Side-chain replacements in a nanobody designed against KhpA

The binder covers a surface of KhpA, an RNA-binding protein from Bacillota, made up of helices, the loop between them and a neighbouring strand. This surface mixes hydrophobic side chains with charged ones, many of them basic.

Target sequence: MLDLIKYIVNSFAEHTDKIEYIVNETENAVDVTVVLEESDMGKVIGKQGKIAKAMRTLVRCASQKEGKKYNIEIKERDKAE

Starting nanobody (VHH) sequence: QVQLQESGGGLVAAGGSLRLSCAASGNIYYLYYVGWYRQAPGKERELVASIVGRSGTDYADSVKGRFTISRDNAKNTVYLAMASLKPEDTAVYYCAAAIRFRANGAINLDDMEYYWGQGTQVTVSS

Computed backbone of the complex, before any changes:
Amino acid sequence: MLDLIKYIVNSFAEHTDKIEYIVNETENAVDVTVVLEESDMGKVIGKQGKIAKAMRTLVRCASQKEGKKYNIEIKERDKAE
Amino acid sequence: QVQLQESGGGLVAAGGSLRLSCAASGNIYYLYYVGWYRQAPGKERELVASIVGRSGTDYADSVKGRFTISRDNAKNTVYLAMASLKPEDTAVYYCAAAIRFRANGAINLDDMEYYWGQGTQVTVSS
Repeated sequence: MLDLIKYIVNSFAEHTDKIEYIVNETENAVDVTVVLEESDMGKVIGKQGKIAKAMRTLVRCASQKEGKKYNIEIKERDKAE
Repeated sequence: QVQLQESGGGLVAAGGSLRLSCAASGNIYYLYYVGWYRQAPGKERELVASIVGRSGTDYADSVKGRFTISRDNAKNTVYLAMASLKPEDTAVYYCAAAIRFRANGAINLDDMEYYWGQGTQVTVSS
């Protein structure tokens, strides 16, 4: 499932070498946080959220076979304060 | 859980100005996507302006240079400043929002539902 998430994100992001994936897996759930450069947030989320919604739908449907819930978050990389 | 409330509509003479507000309430940090839509009687709803994140604004050609979308994240409020209003701008204006930020600054993909306000009437007289 993570490979599917990476495939979709890499298809839309420009700075694919700067993407960070933070994965926390438990028995019943997988939490995936995709950390993006500010300039890639809009490209991966898409206008009106259409790309992110499509990814959510595909992962939700495909993950049913694994019997685990995938929780996906997208986060802008923190700037130095 | 998220509720949107539009305000600021009314009757204004052609060439006048109005500022619409869309206040969001509920369990949110703020909304990543907000759009202003309008629907004139007998017409389909059309996108007028949108804001994505902090700086990703977009406008319909019919309103470019006259309308400005902006946001105040401290108040969870998005504004549409409308200037040089024309009678053809007469419509019910709706705000719509999607993609809720959580308090940790992340967007959870389970929060992709679209939220609509009830609308506010804008009438531009000649």

Residues are numbered sequentially along each chain, without an antibody scheme. Every structure is a prediction, and the binding outcomes are computed from those models rather than measured. Each step makes replacements in the binder and compares the result with the parent, the best design up to that point.

Step 1. Y32W, R102E, I107Y and N108Y are together predicted to be deleterious. In the parent, CDR1 Tyr32 rests on target Ile45, while CDR3 Ile107 forms a backbone hydrogen bond with target Ile74. Binder Asn108 lies against target Glu73, which forms a salt bridge with Arg102. The variant has no reliable placement. Glutamate at 102 may repel Glu73, but the three larger aromatic side chains could also contribute.

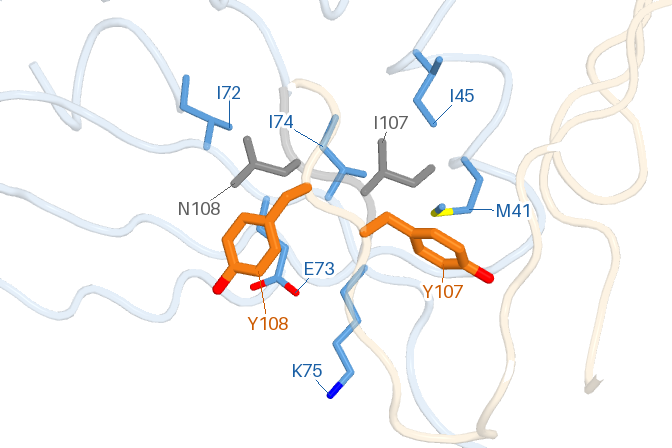
I107Y and N108Y near target Ile72, Glu73 and Ile74, with old side chains in gray, new ones in orange and target residues in blue. Each close-up shows one of several predicted models, with close polar atoms joined by dashes; the description keeps to bonds found in a majority of the models.

Step 2. With A106P and N108H, predicted affinity falls. Both CDR3 positions lie against target Glu73 in the parent. Proline restricts the backbone and histidine adds a ring, but the variant's placement is too uncertain to show what either does.

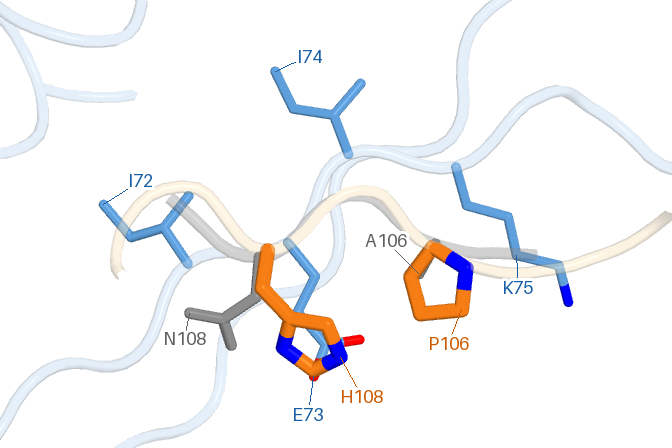
A106P and N108H beside target Ile72 to Lys75.

Step 3. The variant carrying Y32V and D110Q is expected to be a weaker binder. Valine offers less surface to target Ile45 than tyrosine does, and neutral glutamine cannot reproduce the salt bridge from CDR3 Asp110 to target Arg56. Either loss might explain why no dependable complex emerges.

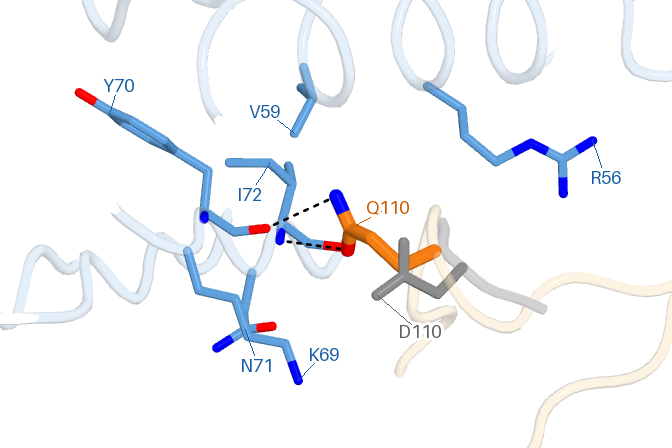
D110Q near target Arg56, Val59 and Lys69.

Step 4. Y33V, R102N, G105S and L109I make binding less likely, by the model, and leave the binding mode unresolved. The first two remove the CDR1 ring that lies on target Gln48 and the charge paired with target Glu73. Binder Gly105 only grazes target Lys75. Leu109 is more involved, fitting against target Arg56, Ile72 and Ile74 and hydrogen bonding to the Ile72 backbone. Isoleucine branches closer to the main chain and may fit this space less well.

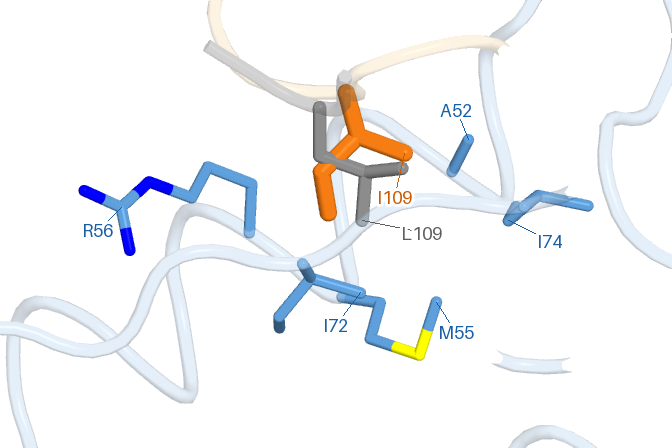
L109I among target Ala52, Met55, Arg56, Ile72 and Ile74.

Step 5. Predicted affinity drops with Y33H and D110E. Histidine puts a smaller, more polar ring where the parent meets target Gln48, and glutamate lengthens the acid that pairs with target Arg56. No trustworthy arrangement is found, which suggests that keeping a ring and a charge is not enough. The starting design remains the parent.

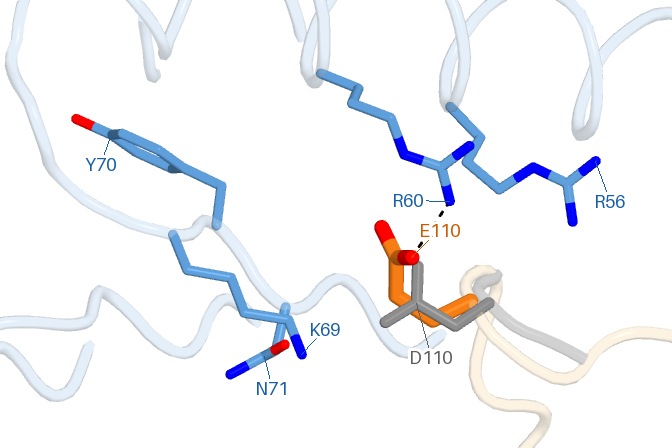
D110E near target Arg56, Arg60 and Lys69.

Step 6. R100K, N108H, M112F and Y114K, all in CDR3, are predicted to be strongly beneficial. Where Met112 lay against target Lys53, Phe112 spreads over Ile45, Gly49, Ala52 and Lys53, and its backbone hydrogen bond moves from Lys53 to Arg56. The flat ring plausibly suits the shallow surface left by the small glycine and alanine. Binder Lys100 forms a salt bridge with target Glu76, where arginine had no stable partner. His108 adds target Asn71 to the existing Glu73 contact, while Lys114 gives up tyrosine's marginal contacts.

Elsewhere, binder Tyr37, Asp58 and Asn104 gain hydrogen bonds to target Lys53, Gln48 and Lys75, respectively, and the bridge from Arg102 to target Glu73 is lost. No single replacement can take the credit. All four are carried forward in the new parent.

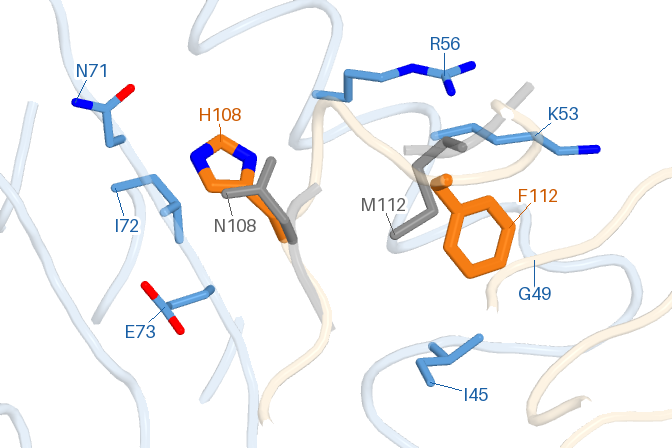
M112F and N108H with target Ile45, Gly49, Lys53, Arg56, Asn71 and Glu73.

Step 7. R54K, I107M, L109R and D110G give what is expected to be a much weaker binder, with no credible docked position. In the parent, CDR2 Arg54 pairs with target Glu38, and Ile107 bonds to the target Ile74 backbone. Leu109 now also reaches target Ala52 and Met55, and Asp110 bridges to target Arg60 and Lys69. Putting arginine in the leucine's largely nonpolar site while removing the adjacent acid probably suits this basic region poorly.

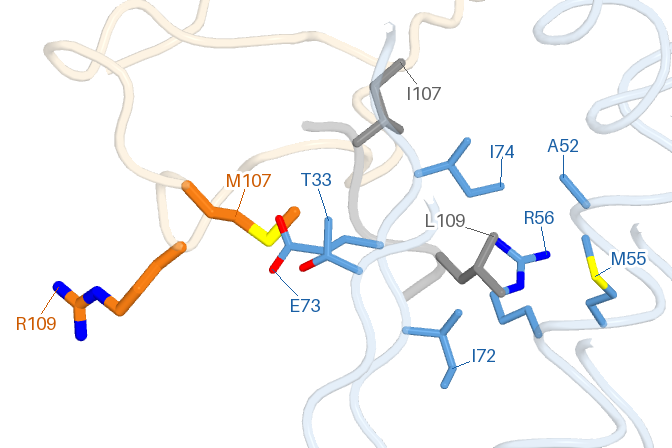
L109R and I107M, overlaid on the parent's pose, near target Met55, Arg56, Ile72 and Ile74.

Step 8. Predicted affinity falls sharply with I107L and F112Y. Leu107 keeps the backbone bond to target Ile74. Tyr112 still covers target Ile45 and Gly49 but loses Ala52, Lys53 and the bond to Arg56. Binder Tyr32 shifts from target Ile45 to Glu76, and Tyr33 and Tyr37 lose hydrogen bonds to target Gln48 and Lys53. The added hydroxyl may unseat the ring, although an effect of Leu107 cannot be excluded.

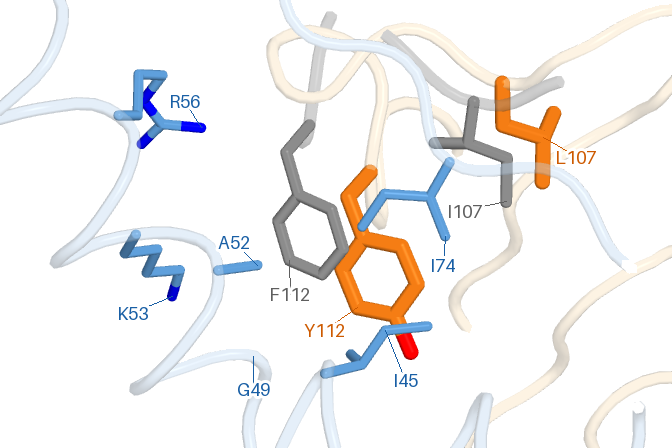
F112Y and I107L with target Ile45, Gly49, Ala52, Lys53 and Ile74.

Step 9. Y33W with D58E is predicted to be deleterious. The parent's Tyr33 lies on target Gln48 and hydrogen bonds to its backbone, whereas tryptophan makes only glancing contact. In CDR2, Glu58 stays against target Lys47 but lacks aspartate's hydrogen bond to Gln48. Both larger side chains appear to fit this loop less well, despite a new bond from binder His108 to target Asn71.

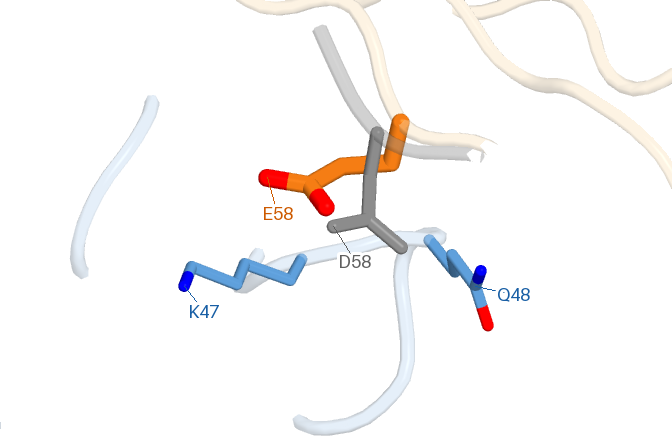
D58E beside target Lys47 and Gln48.

Step 10. By the model, V52A, G105S, I107L and F112Y make binding far less likely. The pair from step 8 is now joined by a serine near target Lys75 and a shortening of CDR2 Val52, which covers target Gly42 and Ile45. This time the complex cannot be placed with confidence, perhaps because the replacements at 52 and 112 both disturb packing around Ile45.

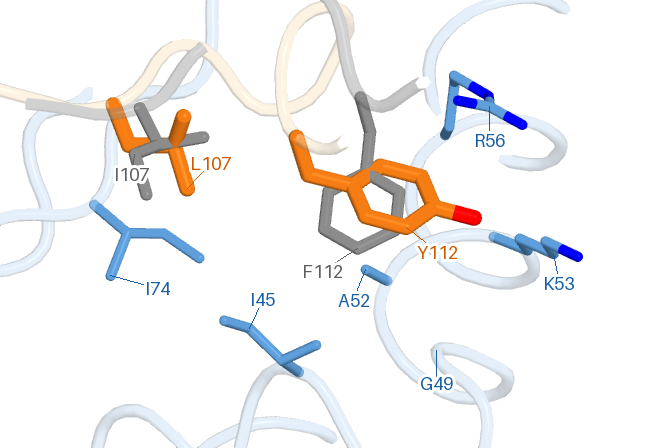
F112Y and I107L near target Ile45, Gly49, Lys53, Arg56 and Ile74.

Step 11. Predicted affinity rises substantially with Y32M and A106P. Met32 touches the same target residues as tyrosine, Met41 and Ile45. Pro106 keeps alanine's contact with target Glu73 but loses Lys75. Binder Asn104 gains contact with target Asp78, and Leu109 loses Ile74. These small shifts do not explain the size of the gain. Flexible methionine may settle better on the nonpolar patch, and proline may steady CDR3.

Both replacements are carried forward in the new parent. It contains the two replacements that fared poorly in step 2, so their effect appears to depend on the surrounding sequence.

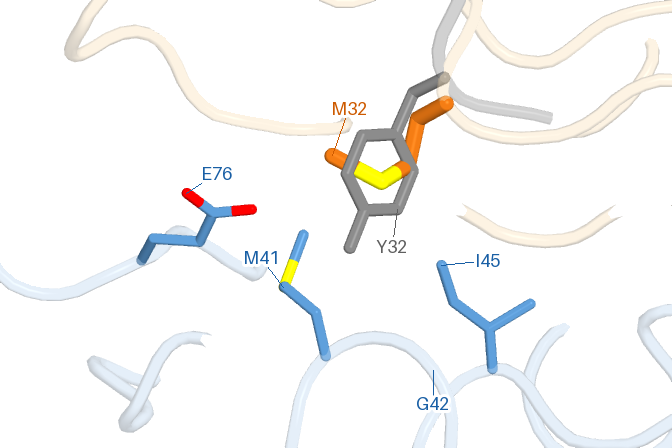
Y32M beside target Met41, Gly42 and Ile45.

Step 12. A98S, H108N, L109E and F112M are predicted to be highly deleterious, and the binder's position becomes uncertain. Binder Ala98 has no lasting target contact, while His108 hydrogen bonds to target Glu73. Besides reverting 108 and 112, the variant puts an acid where Leu109 meets target Ala52, Met55 and Ile72. Burying that charge and removing the Phe112 ring are both likely costs.

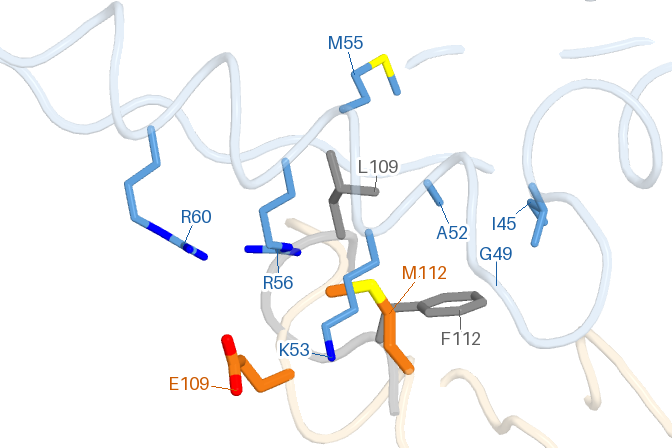
F112M and L109E near target Ile45, Ala52, Lys53, Met55 and Arg56.

Step 13. G105Y and F112L yield a binder expected to be weaker. Tyr105 only brushes target Ile74 and Lys75, adding little over glycine. Leu112 retains target Gly49 and Lys53 but loses Ile45, Ala52 and the bond to Arg56, suggesting that it is too small to span the patch. Binder Asn104 trades its bond to target Lys75 for one to Asp78, and Asp110 loses its backbone bond to target Arg60.

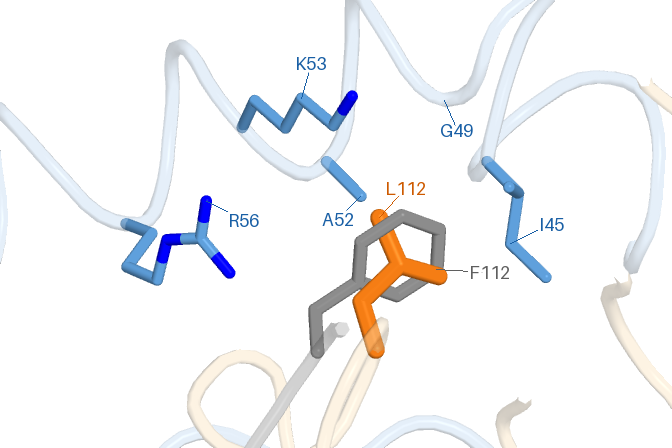
F112L with target Ile45, Gly49, Ala52, Lys53 and Arg56.

Step 14. With D58H and L109V, predicted affinity falls steeply. Histidine removes the negative charge from a binder position that bridges to target Lys47 and hydrogen bonds to Gln48. Valine is hydrophobic but may be too short to reach target Ala52 and Met55 as leucine does. Without a reliable model of the complex, these effects cannot be separated.

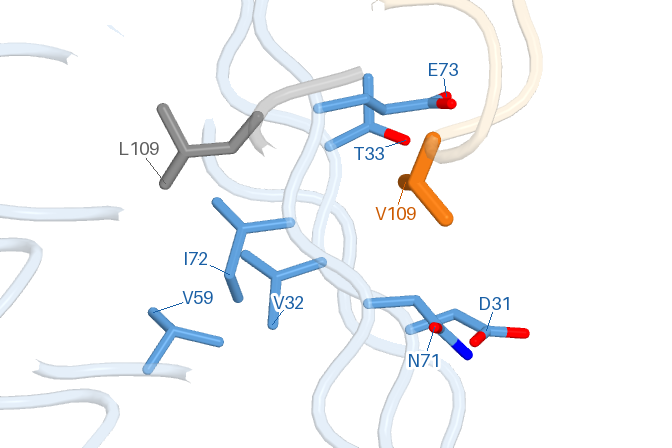
L109V, overlaid on the parent's pose, near target Val59, Asn71, Ile72 and Glu73.

Step 15. The combination of D58Q, N104E, L109E and E113W is much less likely to bind, by the model, and has no well-defined placement. It removes the acids at 58 and 113 that pair with target Lys47 and Lys53. It also adds acids at less suitable sites: position 104 adjoins target Asp78, and 109 faces mostly nonpolar side chains. Where a negative charge sits seems to matter, even on a largely basic surface.

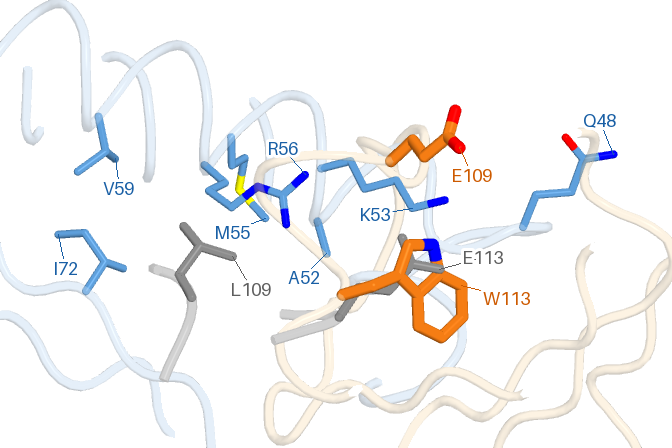
L109E and E113W, overlaid on the parent's pose, near target Lys53, Met55, Arg56 and Ile72.

Step 16. N104E, P106N, L109V and F112E are expected to weaken binding greatly. The variant again places an acid by target Asp78 and shortens Leu109. It also releases the proline constraint beside target Glu73 and puts a charge where Phe112 covers target Ile45 and Ala52. No convincing complex results, plausibly because CDR3 loses much of its hydrophobic contact.

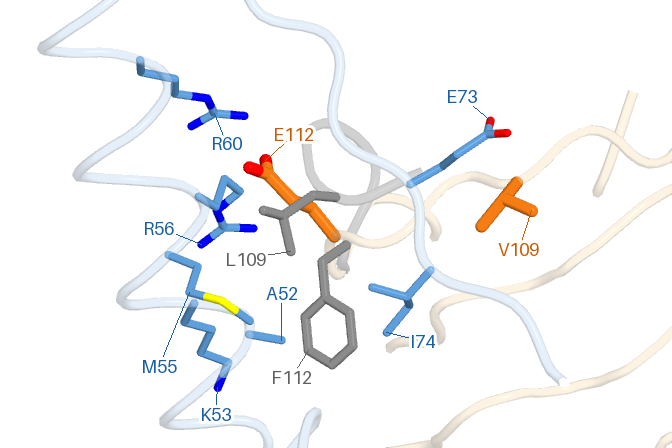
L109V and F112E, overlaid on the parent's pose, near target Ala52, Lys53, Met55 and Arg56.

Step 17. M32Y and E113D lower predicted affinity. The restored Tyr32 still touches target Met41 and Ile45, while the shorter Asp113 bridges to target Arg56 instead of Lys53. Binder Tyr33 picks up Lys53 and Leu109 regains target Ile74, but Val52 and Phe112 lose target Gly42 and Gly49, respectively. The result is consistent with a preference for Met32, though the redirected salt bridge could equally be responsible.

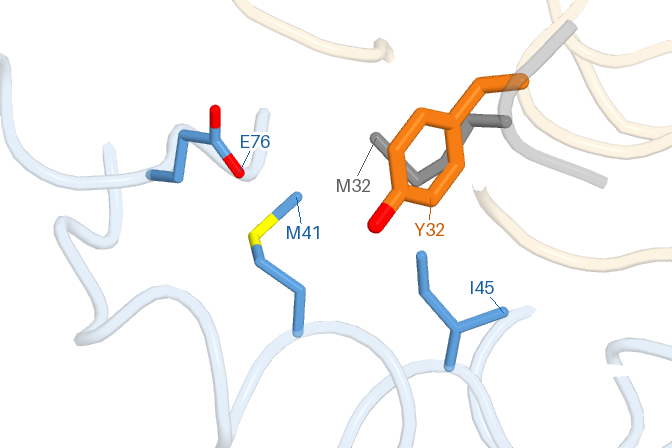
M32Y beside target Met41, Ile45 and Glu76.

Step 18. Y33N with V52Y is predicted to be severely deleterious, leaving the docking uncertain. Asparagine lacks the ring with which binder Tyr33 covers target Gln48 and Gly49. Tyrosine at 52 may be too bulky for the close approach that valine makes to target Gly42 and Ile45.

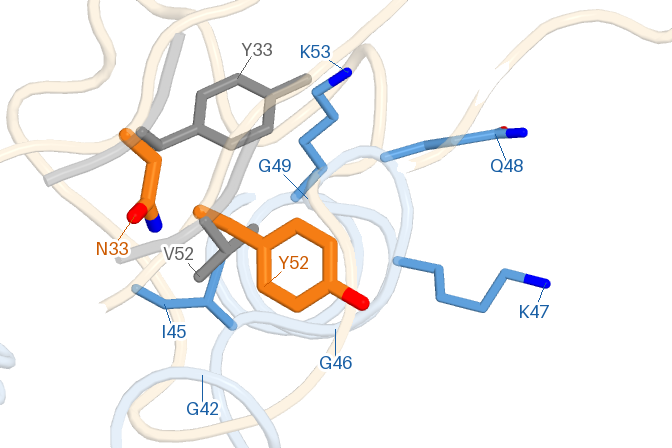
Y33N and V52Y, overlaid on the parent's pose, near target Gly42, Ile45, Gln48 and Gly49.

Step 19. Y33R and I107F produce a large fall in predicted affinity. The binder adopts a different pose in which neither new residue holds a steady contact. Tyr33's interactions with the target Gln48 loop disappear, as do Ile107's contact with target Met41 and backbone bond to Ile74. Arginine may be unwelcome near the target's lysines, and phenylalanine may crowd the strand pairing.

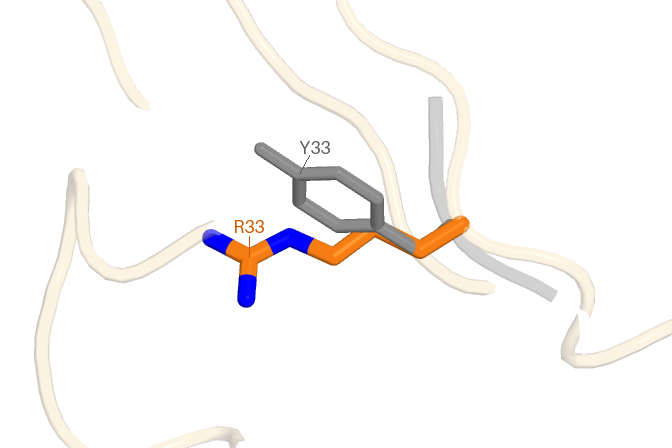
Y33R, with the parent overlaid on the variant's pose and no target residue close enough to be drawn.

The best design overall comes from step 11 and carries Y32M, R100K, A106P, N108H, M112F and Y114K. It is predicted to bind far better than the starting nanobody, with a confidently modelled interface.

Final sequence: QVQLQESGGGLVAAGGSLRLSCAASGNIYYLMYVGWYRQAPGKERELVASIVGRSGTDYADSVKGRFTISRDNAKNTVYLAMASLKPEDTAVYYCAAAIKFRANGPIHLDDFEKYWGQGTQVTVSS

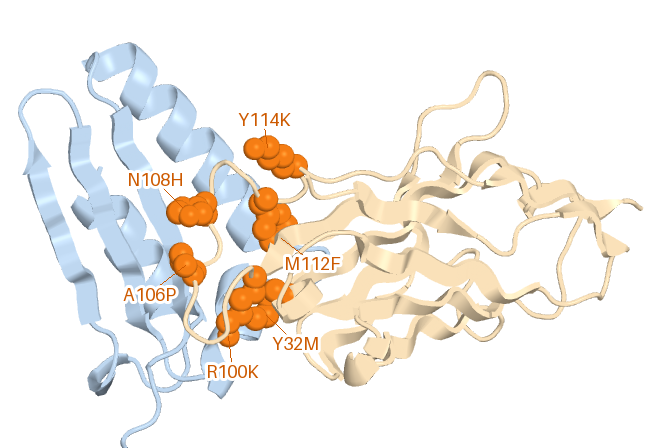
The final complex, with the target in pale blue, the binder in pale orange and side chains that differ from the start as orange spheres.

The predictions favor a binder whose CDR3 pairs with the target strand, through backbone bonds from positions 107 and 109 to Ile74 and Ile72, while hydrophobic side chains cover the helices. Leu109 suits the site formed by target Ala52, Met55 and Ile72, and Phe112 spans target Ile45, Gly49, Ala52 and Lys53. Met32, Ile107 and a compact Val52 cover the patch from target Met41 to Ile45, with Pro106 and His108 against target Glu73.

Around this core, the models favor Tyr33 on target Gln48 and precisely placed charges: Asp58 for target Lys47, Asp110 for Arg60 and Lys69, Glu113 for Lys53, and Lys100 for Glu76. They disfavor charge or branching near the backbone at 109, smaller or more polar side chains at 112, loss of the tyrosine at 33, and removal or resizing of those three acids. Every step changes several residues, so these preferences are inferred from combinations.